Client: Here is the target, a DUF1572 family protein from Caldilineaceae: MDVLAAAILERLTFLHDSMKTTLAALPDEAIDWSPAADVNSVAVLLTHVAGSERFWFGEKVGGISAQRDRSAEFKVLGADRIELVALLDAALGLAAQVMERLAPSDLSRPAGVAGNGAPYDVAWALQHALEHVAVHTGHVELMRQWWENRAS

And the starting nanobody: QVQLVETGGGSVQAGDSLTLSCAASERLSELDLLGWYRQVPGKEREPVAALEVWTGRTNYADSVEGRFTISRDNAKNTMYLRMSSLKPEDTAVYYCAAALEIGPGGSMDYWGQGTQVTVSS

In silico complex, binder last:
């Protein structure tokens, strides 16, 4: 595995461990909890992170169709912790497979086109995907803190 | 399909304040990037302000920094542009915009129809 690919996968694995640790610290009733109608629950955030990873690592970098339904991620209700962990594990597994075969020459390969027609490469997609997971890892931990302090 | 509708444009005097509103048809929490652009006739549409939904980071054009503020009210599915200390050169059609996923250069997927702001000397 290339040194950059190994570094990205290491950071992604750490972020997944953090999210799973946070999820494990929550009781079942906290998984769909939200402090306000338009604040995303832990269930929504974890589902969204998994879908986003499949899209960026799997499809945009790896060429593996994600068949993502982004809108459905924001409507998740009733998912239990076993299902959420399975989504996270599957997304990380797919990212790991893609990172195993990534070569330095792949980084400049076109990965897609933005809404304004601007192309982006694999390097951009990788850094964006990792940043997105990191941001939502922080949000999941803040939701745990919010839940624990909801009566204060 | 996200629909965006601007309101709050109008004619004001230099030094006045004005707040633009943009109502979205979907929850703002489903979007990654919110923004305001403006266009003077004969010129290209230019970015004015942007807000990254998940980080809260904001960016402003140099010409408006310190005078304009982008904000949002998630409960109302509405973003705002508060414009203070308005100058005649702020006269333009203002557009709100949004993106589902952030792309390079802050590209936008959805656009409003625009609202005119006119600032007289």
């Amino acid at each position: 595995m290339d040194v950059l690919a190994a570094a990205i996968l290491e950071r992604l694995t750490f972020l997944h461990d953090s999210m799973k640790t946070t999820l494990a610290a929550l009781p079942d009733e906290a998984i769909d909890w939200s402090p306000a109608a338009d604040v995303n629950s832990v269930a929504v955030l974890l589902t969204h992170v998994a879908g986003s990873e499949r899209f960026w690592f799997g499809e945009k970098v790896g060429g593996i169709s994600a068949q993502r339904d982004r809108s459905a991620e924001f409507k998740v209700l009733g998912a239990d912790r076993i299902e959420l962990v399975a989504l996270l594990d599957a997304a990380l597994g797919l990212a790991a497979q893609v990172m195993e075969r990534l070569a330095p020459s792949d980084l400049s390969r076109p990965a897609g086109v933005a809404g304004n027609g601007a192309p982006y490469d694999v390097a951009w997609a990788l850094q964006h995907a990792l940043e997105h997971v990191a941001v939502h890892t922080g949000h999941v931990e803040l939701m745990r803190q919010w839940w624990e302090n909801r009566a204060s | 399909q996200v629909q965006l509708v601007e309101t709050g444009g109008g004619s004001v005097q230099a030094g006045d304040s004005l707040t633009l509103s943009c109502a979205a048809s979907e929850r703002l929490s489903e979007l990654d990037l919110l923004g305001w652009y403006r266009q003077v006739p004969g010129k290209e549409r230019e970015p004015v302000a942007a807000l990254e939904v998940w980080t809260g980071r904001t960016n402003y054009a140099d010409s408006v920094e310190g005078r304009f503020t982008i904000s949002r009210d998630n409960a109302k599915n509405t973003m705002y542009l508060r414009m203070s200390s308005l100058k005649p050169e702020d006269t333009a059609v203002y557009y709100c915009a949004a993106a589902l996923e952030i792309g390079p250069g802050g590209s936008m997927d959805y656009w409003g129809q625009g609202t005119q702001v006119t600032v007289s000397s």

How does it sit?

Consultant: Numbering sequentially along each chain, the binder's D32 in CDR1 and E101 in CDR3 form salt bridges with target R70. In CDR2, W54 rests against target V135 and H136, and R57 pairs with target E131. CDR3's P104 lies on target Y120 and W124. These structures, and every effect on binding, are computed rather than measured.

Client: Consider the binder swap T55M in CDR2. Does it raise, lower or preserve binding?

Consultant: Lowers it, by prediction. Threonine only grazes target V135, and with methionine no reliable pose emerges. The longer chain may not fit.

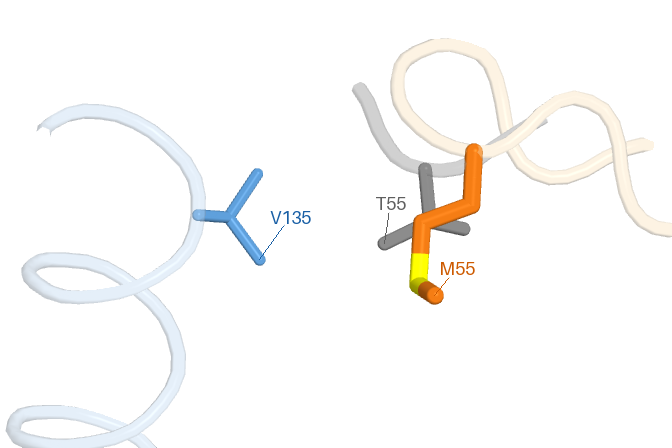
T55M near target V135, with the old side chain gray, the new one orange and target residues blue. These views use one predicted model apiece and draw its polar contacts as dashes; the description keeps to bonds found in a majority of the models.

Client: If S29L were made in CDR1, would binding suffer?

Consultant: No, predicted binding improves. Serine merely brushes target D38, N40 and F74, while leucine settles against D38 and V39, probably burying more surface on that loop. This becomes the incumbent.

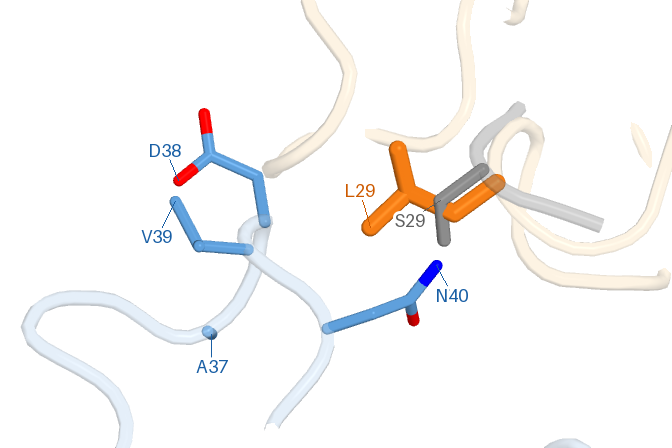
S29L beside target D38, V39 and N40.

Client: Is L29S with L100E in CDR3 predicted to strengthen or weaken binding?

Consultant: Weaken it. Serine trades leucine's packing for a hydrogen bond to target N40. E100 keeps the backbone bond to target R70 and leans on it, but binder D32 loses its salt bridge there. Giving up L29 plausibly contributes.

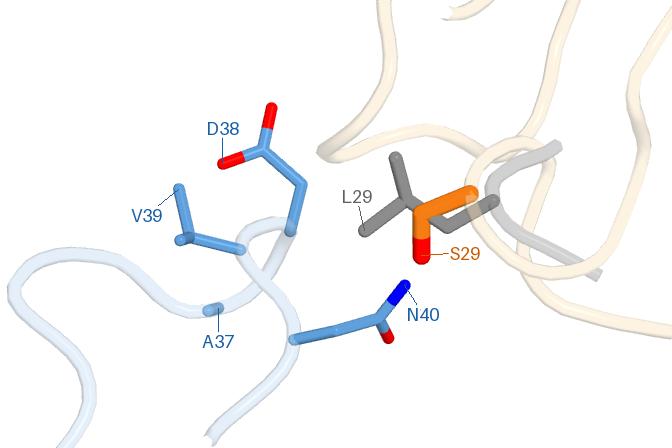
L29S beside target D38, V39 and N40.

Client: Does L29K with L31M, both in CDR1, help or hurt?

Consultant: Hurts badly, in the prediction, leaving no dependable pose. L29's packing is given up, while L31 only skims target R70. Either swap could be responsible.

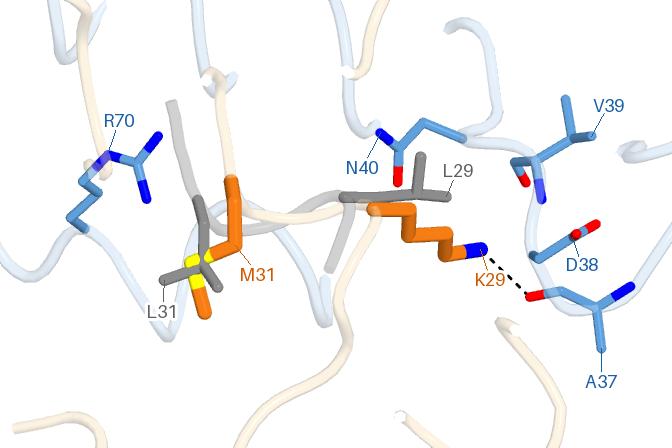
L29K and L31M near target D38, V39 and R70.

Client: Is L31R with P104A a downgrade from the incumbent?

Consultant: Yes, a large predicted downgrade, with no trustworthy pose. Arginine may repel target R70, and alanine removes the proline ring that lies on target Y120 and W124. The trial cannot separate these effects.

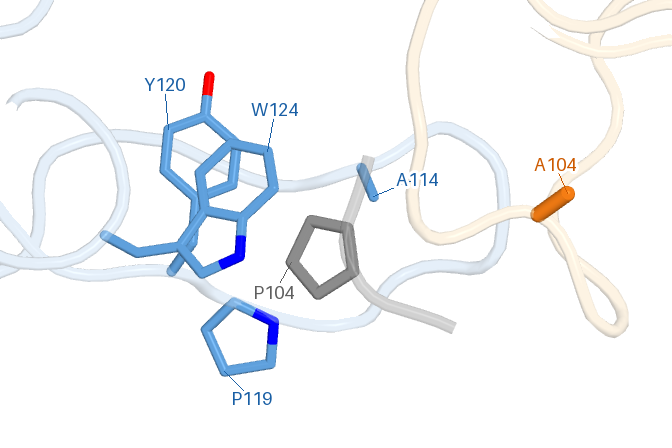
P104A laid onto the earlier pose, near target Y120 and W124.

Client: Does D109L in CDR3 sacrifice binding strength?

Consultant: Yes, predicted strength falls sharply and the pose becomes uncertain. Aspartate hardly reaches target G115, so contacts don't explain it. It may support the binder's own loop shape.

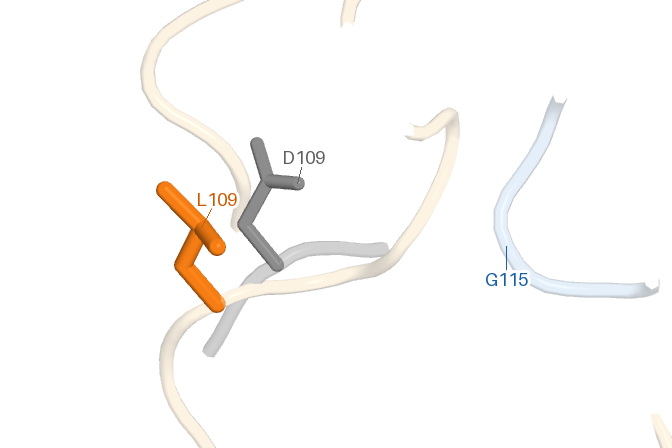
D109L near target G115.

Client: Consider R27K in CDR1. Which way does binding go?

Consultant: Down, as modelled. Arginine hydrogen-bonds to target N40, whereas lysine bonds to the backbone of target A37. The charge is unchanged, so arginine's reach and broad bonding tip probably matter.

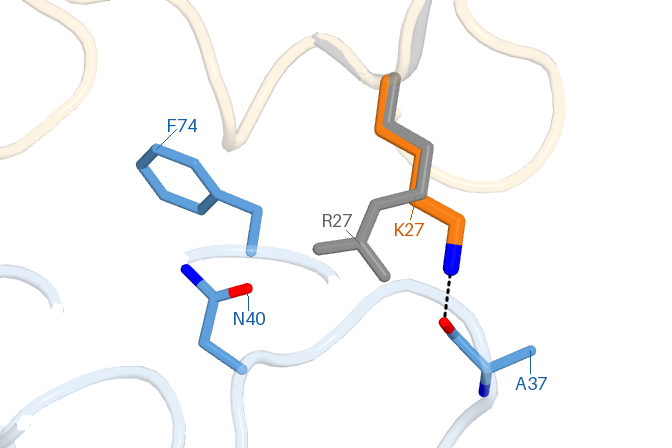
R27K beside target A37 and N40.

Client: With S107D in CDR3, would binding suffer?

Consultant: Yes, it is expected to. Serine nestles against target A114, G115 and N116, bonding to G115's backbone. Aspartate bonds to N116 instead and loses G115. That fits, since serine's hydroxyl can donate a hydrogen bond and a carboxylate cannot.

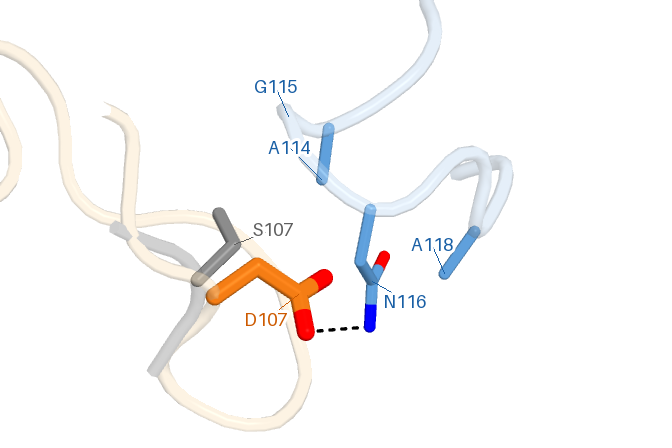
S107D against target A114, G115 and N116.

Client: Is L29S with M108F in CDR3 predicted to strengthen or weaken binding?

Consultant: Weaken it. Serine again gives up the packing on target D38 and V39. M108 has no lasting contact, phenylalanine only brushes target G115 and N116, and binder S107 loses its hold on G115. The ring seems to offer little in return.

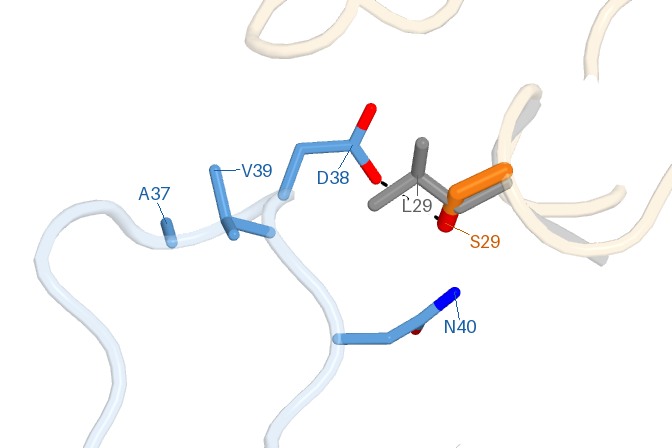
L29S near target A37, D38, V39 and N40.

Client: Does G103S in CDR3 help or hurt?

Consultant: Neither, by prediction. Glycine grazes target W124, and serine grazes A114 too, while binder E101 picks up target W56. A small side chain seems tolerated, but the incumbent keeps glycine.

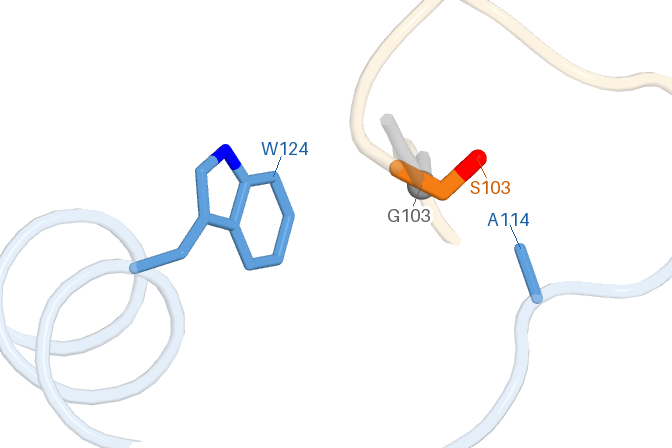
G103S near target A114 and W124.

Client: Is I102L with P104R, both in CDR3, a downgrade?

Consultant: No, a predicted upgrade, and the new incumbent. Where isoleucine skims target W56, W124 and H128, leucine packs against them, and its backbone bonds with target G115. At 104, proline's contact with target Y120 and W124 gives way to arginine lying on F55 and forming a salt bridge with E59.

The pose shifts, bringing binder L33 onto target G115 and N116 and taking binder W54 off target H128, E131 and V135. Leucine among aromatic rings and arginine beside an acid both make sense, but neither swap can take the credit alone.

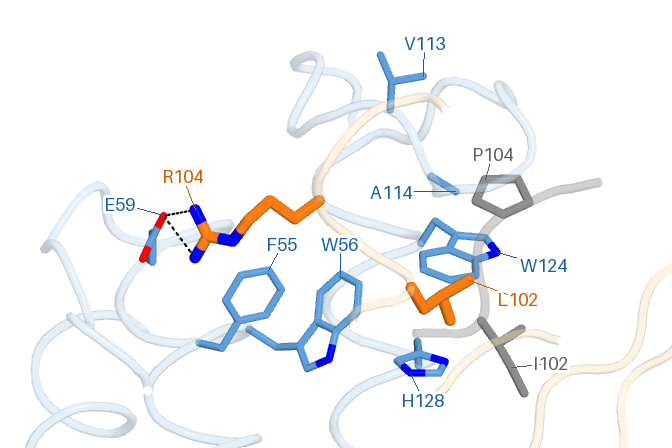
I102L and P104R among target F55, W56, E59, W124 and H128.

Client: Does E30Y in CDR1 sacrifice binding strength?

Consultant: Yes, heavily in the prediction, and no convincing pose remains. Glutamate rests on target F74, forms a salt bridge with K75 and bonds to R70 through its backbone. Tyrosine removes the charge and adds bulk, which probably suits this basic patch poorly.

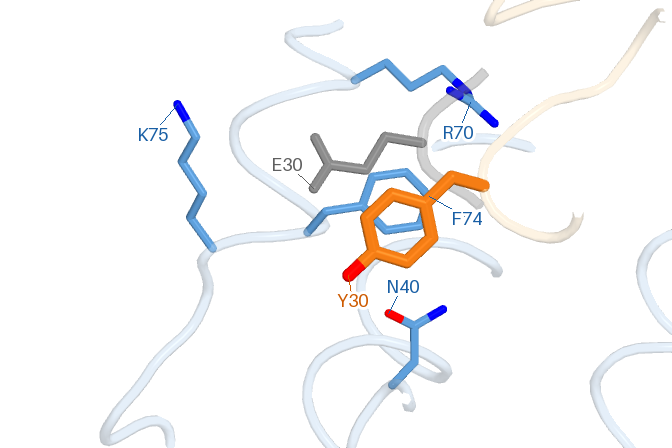
E30Y beside target R70, F74 and K75.

Client: Consider W54T in CDR2. Does it raise, lower or preserve binding?

Consultant: Raises it, as computed, so it joins the incumbent. Tryptophan lies against target H132, H136 and H139. Threonine keeps the first two and trades H139 for V135. A compact, branched residue may sit more easily on this helix.

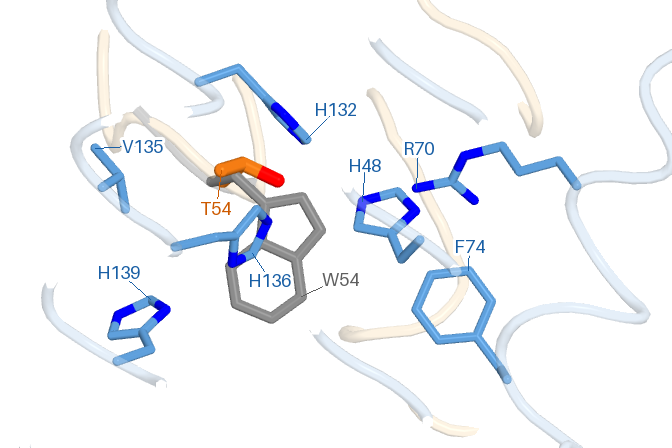
W54T against target H132, V135, H136 and H139.

Client: If L33R in CDR1 and T54S were made, would binding suffer?

Consultant: Yes, greatly, as modelled, and the binder docks differently. Arginine finds no stable partner where leucine covers target G115 and N116. Serine meets target H139 rather than H132, V135 and H136. Both swaps give up nonpolar character, and either might cause the drop.

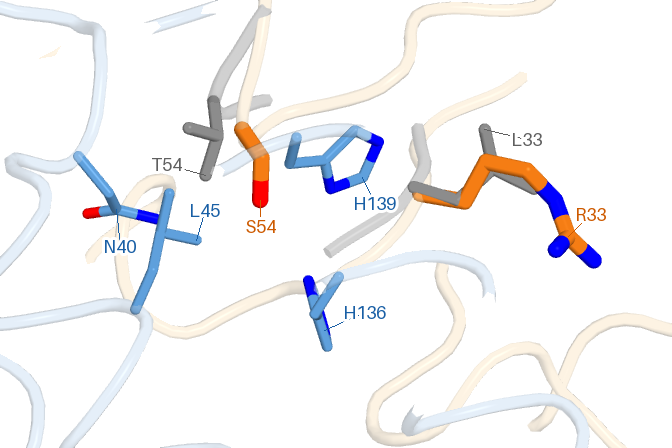
T54S and L33R, with the old binder laid onto the new pose, near target N40, L45, H136 and H139.

Client: Is R27H with G103L predicted to strengthen or weaken binding?

Consultant: Weaken it greatly, with no credible pose. Histidine is probably too short for arginine's bonds to target A37 and N40. Leucine may crowd the spot where glycine's backbone now bonds to target Y120. Their shares of the loss are unknown.

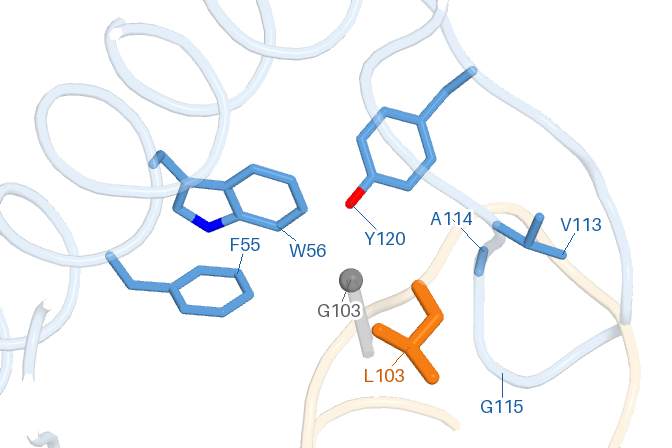
G103L laid onto the earlier pose, near target F55, W56, G115 and Y120.

Client: Which design comes out best overall?

Consultant: The one carrying S29L, W54T, I102L and P104R. Its modelled interface is confident, and its predicted binding is far better than the start's: QVQLVETGGGSVQAGDSLTLSCAASERLLELDLLGWYRQVPGKEREPVAALEVTTGRTNYADSVEGRFTISRDNAKNTMYLRMSSLKPEDTAVYYCAAALELGRGGSMDYWGQGTQVTVSS

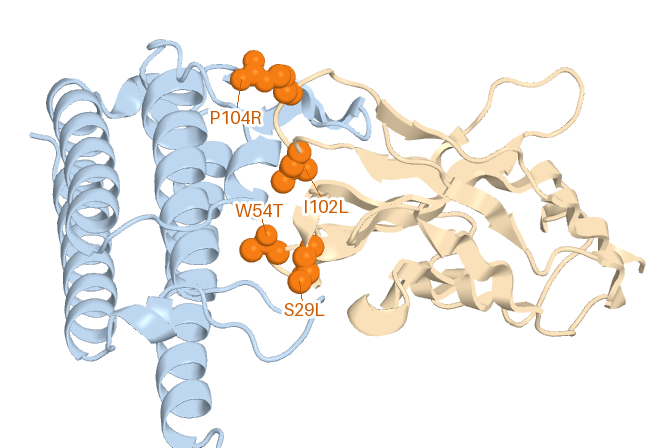
The final complex, target pale blue and binder pale orange, with side chains that differ from the start as orange spheres.

Client: So what does this target want from a binder?

Consultant: In CDR1, the predictions favor arginine at 27 and leucine at 29 for the target's A37 to N40 loop, acids at 30 and 32 for target K75 and R70, and leucine at 33 over target G115 and N116. In CDR2, they favor compact threonines at 54 and 55, with R57 facing target E131.

In CDR3, they favor L102 among target W56, W124 and H128, together with R104 reaching target F55 and E59. Position 103 seems to suit a small residue, and backbone bonds from 106 to 108 hold target V113 and G115.

They argue against lysine at 27, tyrosine at 30, methionine at 55, aspartate at 107 and leucine at 109. The paired swaps suggest, less firmly, avoiding new positive charges at 29, 31 and 33.